A nanobody against a Bacillaceae FeS cluster biogenesis protein

An arginine on a beta strand was the most distinctive residue of this site, a positive charge among aromatic side chains and beside a glycine-rich loop. It belonged to the target, an FeS cluster biogenesis domain-containing protein from Bacillaceae. All structures and binding changes described here were computed predictions, not experimental observations.

Target sequence: MKLEISQEAAQWYKEELELQANQSLRLFVRYGGVGGLQPGFSLAVKPEQPKEPLTQTSKEEITFYIEEEDSWYFDGHDLTVKYDASLDEPSFDYNETA

Starting nanobody: QVKLEESGGGLVQAGGSLRLSCAASGSGVTFLKAGWFRQAPGKEREFVADIFYSDDSTYYADSVKGRFTIYRDNYKNTVYLQMNSLKPEDTAVYYCNAESETTNVSYWGQGTQVTVSS

Numbering ran sequentially along each chain, not by an antibody scheme. The arginine was target R30. The binder's CDR3 reached it, paired backbone to backbone with target V45, and touched the helix carrying target W12, E16 and L17. Each mutant was built from and compared with the working design, the best nanobody so far.

The first mutant combined F31→Y, F52→W, T102→R and T103→I. Binder F31 had no steady contact, F52 grazed target Y31, T102 grazed target E89, and T103 lay against target W12 and E89. It ranked better and became the working design. W52 now rested on target Y31, I103 kept target W12, and R102 touched target V34 and formed a salt bridge with E89. The larger ring and the charge pair were plausible contributors, though neither was isolated.

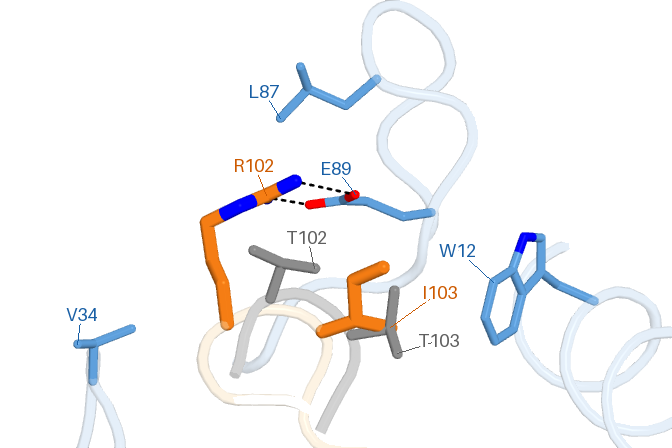
T103→I and T102→R near target W12, V34, L87 and E89, with old side chains gray, new ones orange and target residues blue. Only one of the repeated predictions is pictured each time, with dashes for its possible hydrogen bonds; a bond that most other predictions lack is treated as absent in the text.

Next came E99→V, S100→P, I103→Q and Y107→N. E99 had a salt bridge and S100 a backbone hydrogen bond to target R30, I103 touched target W12, and Y107 lay on target E16 and L17, hydrogen-bonding to E16. This mutant ranked far worse. It could not be placed reliably, perhaps because a charge pair and an aromatic contact were removed together.

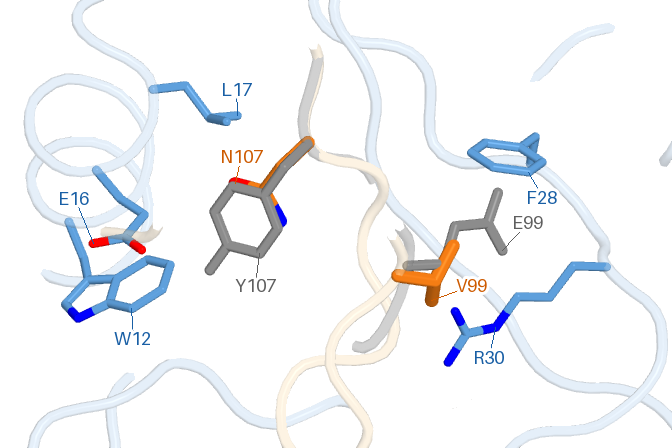
E99→V and Y107→N, overlaid on the working design's pose, near target E16, L17 and R30.

Another mutant carried L32→R, W52→A, R102→A and N104→H. L32 had touched target R30, G32 and G33, W52 target Y31, and R102 target V34 and E89, while N104 hydrogen-bonded to target R30 and V45 and touched F92. The set was predicted to impair binding severely. No dependable pose emerged; the alanines probably gave up useful contacts, and arginine may have repelled target R30.

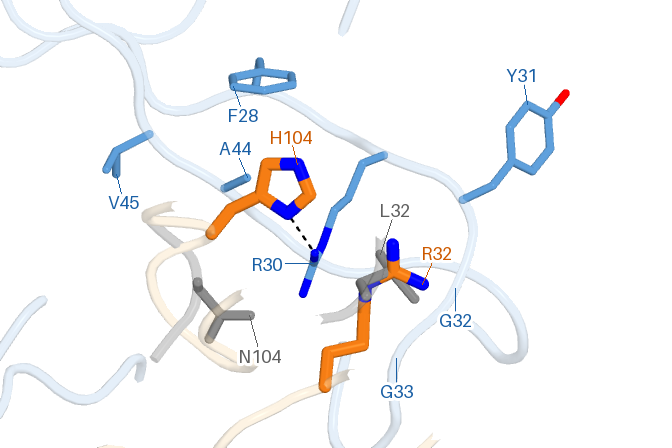
N104→H and L32→R beside target R30, G32, G33 and V45.

E101→S and N104→W changed two residues that hydrogen-bonded to target R30, E101 through its backbone. The pair ranked far lower. Its placement was uncertain, but tryptophan may have been too bulky beside the paired strands.

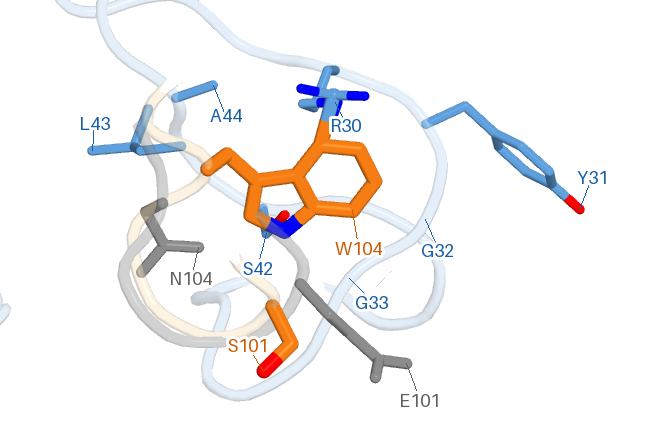
N104→W and E101→S near target R30, L43 and A44.

L32→S, E99→A, I103→N and Y107→W altered the binder's contacts with the target's glycine-rich loop, R30, W12 and E16, respectively. Together they were predicted to be very harmful. No trustworthy structure resulted, although lost nonpolar surface and a missing charge were reasonable suspects.

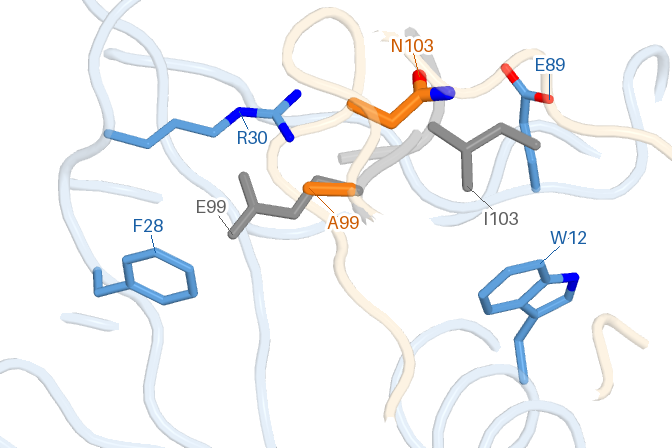
I103→N and E99→A, superimposed on the working design's pose, with target W12, R30 and E89.

E99→D and Y107→F shortened the acid paired with target R30 and removed the hydroxyl from the ring against target E16. The mutant ranked far worse, with no reliable pose. Conservative changes could evidently be costly, possibly because polar contacts depend on exact reach.

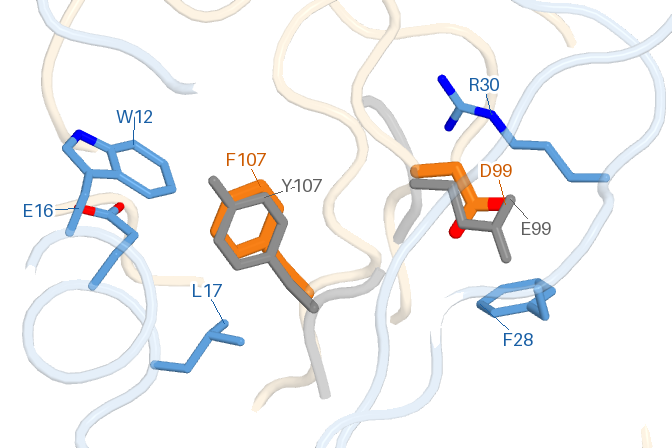
Y107→F and E99→D beside target E16, L17 and R30.

E99→D appeared again with V29→T, W52→L and N104→Y. V29 had no steady partner, W52 touched target Y31, and E99 and N104 both engaged target R30. A large impairment of binding was predicted. The geometry was unresolved, but the shorter acid and a bulky ring at 104 may each have disturbed the fit around that arginine.

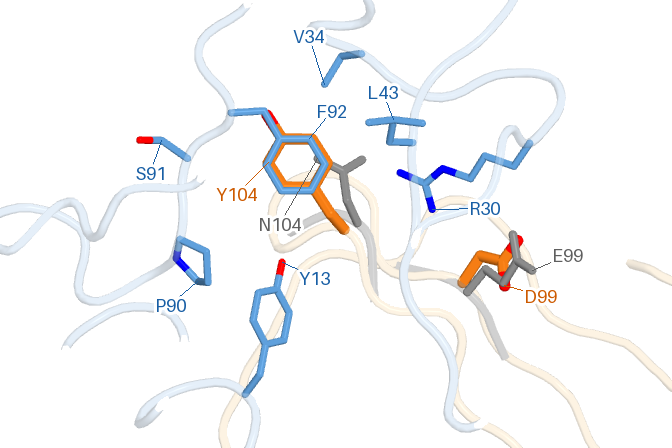
N104→Y and E99→D among target Y13, R30, L43 and F92.

G28→S and I103→L changed a CDR1 residue without steady contacts and a CDR3 residue lying on target W12. They were predicted to improve binding, and both were carried forward. L103 touched target E89 as well as W12, while S28 remained unengaged. Elsewhere, binder Q1 gained contact with target E18, and binder E44 lost a salt bridge to target K51. Leucine's shape may have fitted better, though an indirect effect of serine was also possible.

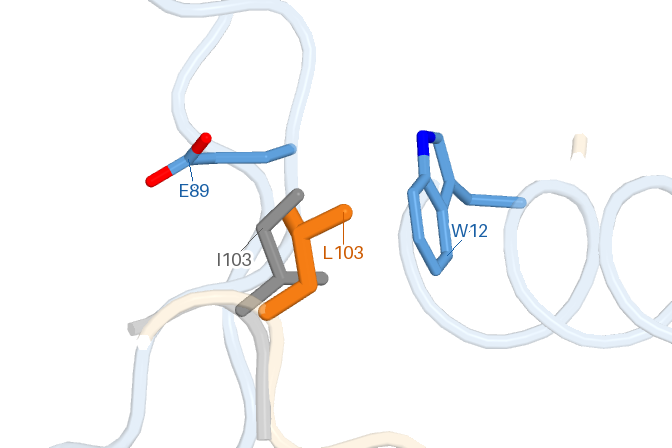
I103→L with target W12 and E89.

The following mutant carried L32→P, E99→K, S106→R and Y107→F. L32 and E99 had contacted target R30, S106 touched target F28 and paired with the V45 backbone, and Y107 lay on the target helix. It ranked far lower and could not be positioned with confidence. Reversing the charge facing target R30 was one likely cause.

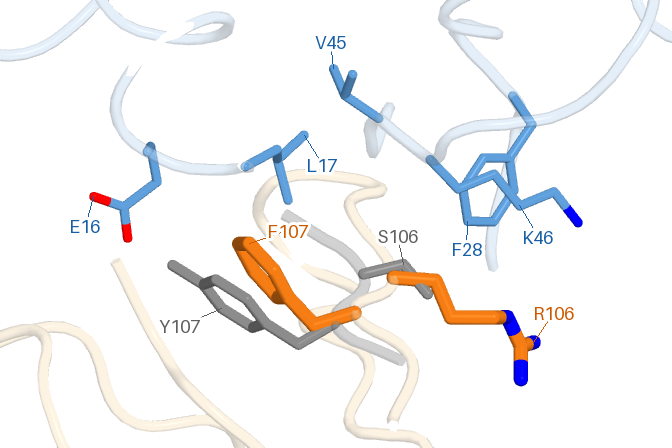
S106→R and Y107→F, laid onto the working design's pose, near target E16, F28 and V45.

L32→F and E101→S replaced the leucine against target R30, G32 and G33 and the glutamate against target R30 and V34. The result ranked far worse. F32 held no steady contact, S101 only brushed the target, and binder R102 lost target V34, suggesting a loosened hold on the glycine-rich loop.

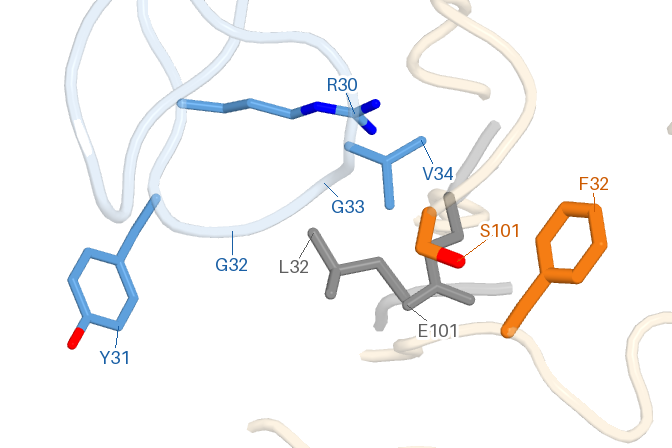
L32→F and E101→S along target R30 through V34.

S106→A and Y107→I changed neighbors that had touched target F28 and V45, and target E16 and L17, respectively. These mutations were predicted to be very harmful. No credible pose was obtained, but isoleucine could supply neither tyrosine's flat ring nor its hydroxyl, which may have mattered at the helix.

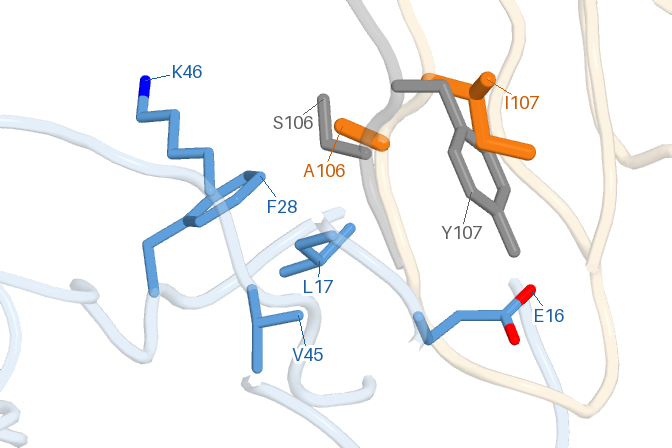
S106→A and Y107→I near target E16, L17, F28 and V45.

L32→N, L103→F, N104→M and V105→S came together. L32 had met the target's glycine-rich loop, L103 target W12 and E89, N104 target R30, V45 and F92, and V105 target W12 and L17. The mutant ranked far lower. Its contacts were indeterminate; polar replacements at two nonpolar positions, or crowding at the others, could have been responsible.

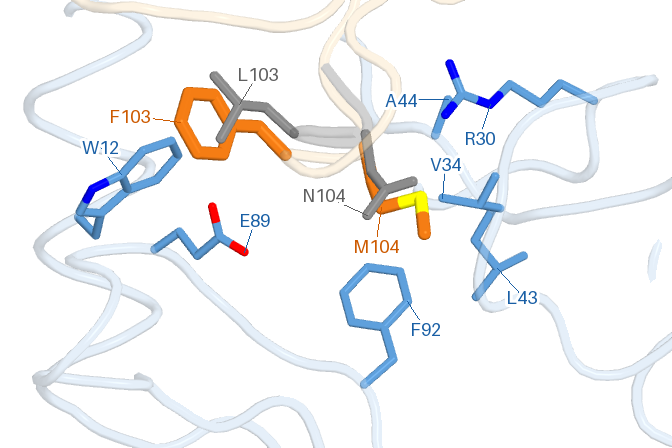
N104→M and L103→F with target W12, R30, E89 and F92.

L32→F returned with S100→A and L103→S, altering two contacts with target R30 and the leucine on target W12 and E89. This combination ranked worse. F32 and A100 kept their predecessors' contacts, but S103 lost target E89, and binder E101 and R102 lost their links to target R30 and V34, respectively. Serine may have been too small and polar to support the loop.

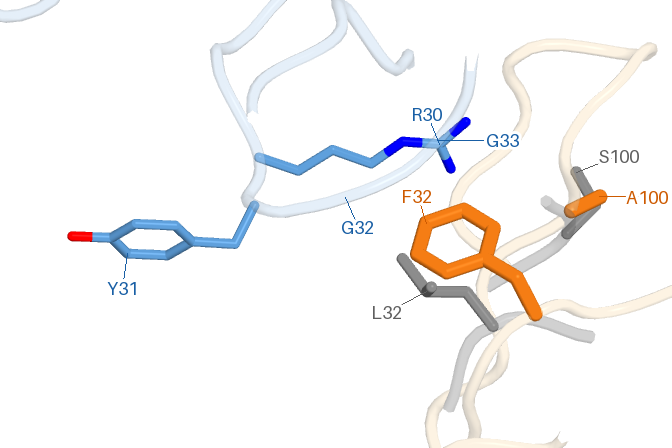
L32→F and S100→A beside target R30, Y31, G32 and G33.

L32→I, R102→P and L103→F replaced residues touching the target's glycine-rich loop, E89 and W12. They were predicted to impair binding greatly. No reliable complex was modelled; proline removed the charge facing target E89 and may also have distorted CDR3.

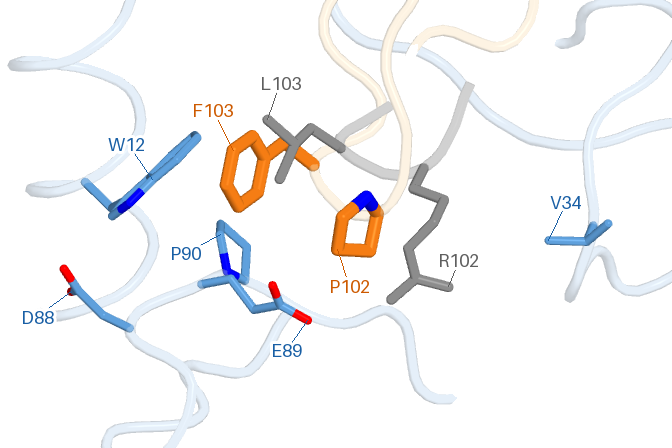
L103→F and R102→P near target W12, V34 and E89.

E99→Y, S100→G and Y107→R changed two partners of target R30 and the ring on target E16 and L17. The mutant ranked far worse. Its pose was uncertain, but as in every other replacement of E99, disrupting the salt bridge was a plausible cause.

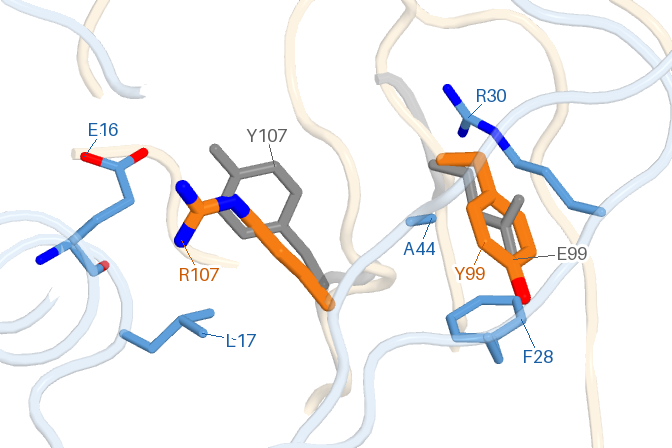
Y107→R and E99→Y, overlaid on the working design's pose, with target E16, L17 and R30.

D56→G, L103→P, N104→P and V105→I changed a CDR2 residue without steady contacts and the stretch touching target W12, L17, R30, V45, E89 and F92. The mutant ranked about the same and was not adopted. P103 and I105 touched target W12, while P104 lost the bond to target R30 but kept the V45 backbone pairing and lay against A44 and F92. Compact shape and backbone pairing therefore seemed more important at 104 than the amide itself.

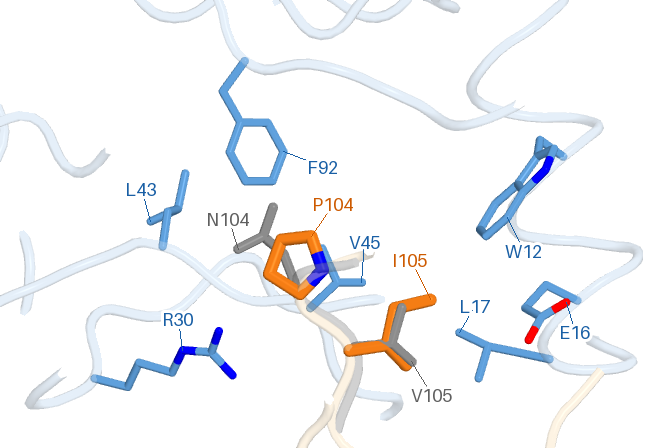
N104→P and V105→I among target W12, R30, V45 and F92.

S28→G and L103→T restored two starting residues, replacing a serine without steady contacts and the leucine on target W12 and E89. This mutant ranked far lower. T103 kept both partners, and although binder R102 lost target V34, the contacts hardly explained so large a drop. Since an earlier working design also had G28, the smaller, more polar threonine was the likelier cause.

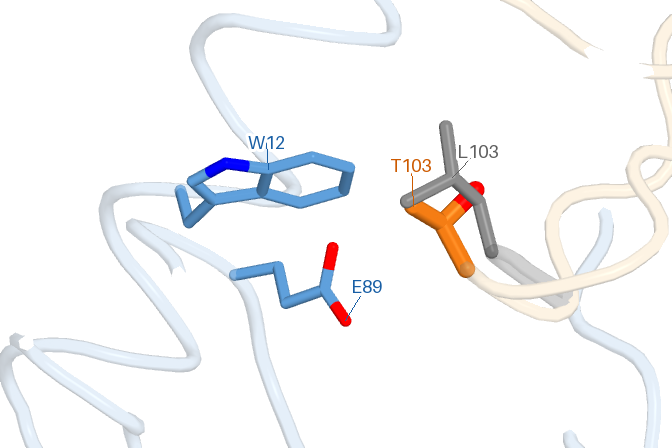
L103→T beside target W12 and E89.

S100→G, L103→I and Y107→W changed the residues contacting target R30, target W12 and E89, and target E16 and L17, respectively. The mutant ranked higher and became the working design. G100 and I103 preserved those contacts, and W107 lay against and hydrogen-bonded to target E16 but no longer touched L17. New hydrogen bonds joined binder E101 to target V34 through their backbones, binder N104 to target Y13, and binder Q1 to target E16. Glycine may have let CDR3 settle, while tryptophan retained both a ring and a donor, but no mutation was tested alone.

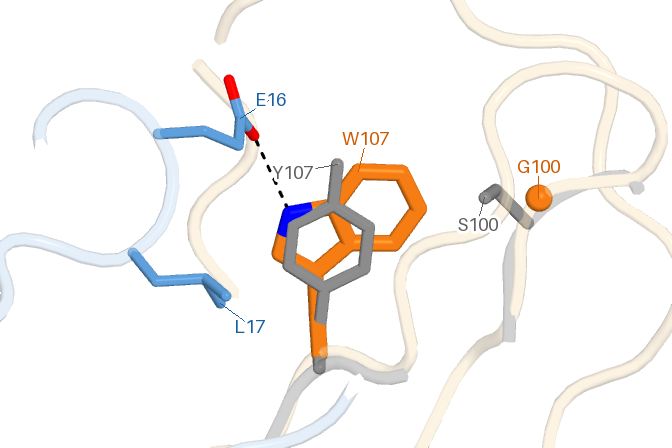
Y107→W and S100→G with target E16 and L17.

That mutant was the best overall and ranked far better than the start, with a confidently predicted interface. It carried G28→S, F31→Y, F52→W, S100→G, T102→R, T103→I and Y107→W.

Final nanobody: QVKLEESGGGLVQAGGSLRLSCAASGSSVTYLKAGWFRQAPGKEREFVADIWYSDDSTYYADSVKGRFTIYRDNYKNTVYLQMNSLKPEDTAVYYCNAEGERINVSWWGQGTQVTVSS

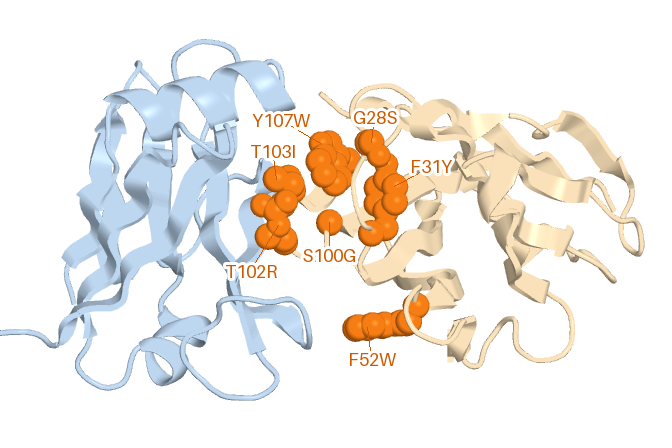
The final complex, with the target pale blue, the binder pale orange and side chains that differ from the start as orange spheres.

The predictions favored an interface carried by CDR3, with glutamate at binder position 99 facing target R30 and arginine at 102 facing target E89. They favored isoleucine or leucine at 103 and an aliphatic residue at 105 against target W12, compact residues at 104 and 106 pairing with the target V45 backbone, and a hydrogen-bonding aromatic at 107 against target E16. Binder G100, E101, L32 and W52 covered the target from R30 to V34, while framework Q1 and K3 met target E18.

Because mutations always came in groups, the cautions were inferences too. The predictions disfavored replacing binder E99, even with aspartate, or L32, and disfavored removing the charge at 102, putting polar or aromatic residues at 103, adding bulk at 104, or giving up either the ring or the hydrogen-bond donor at 107.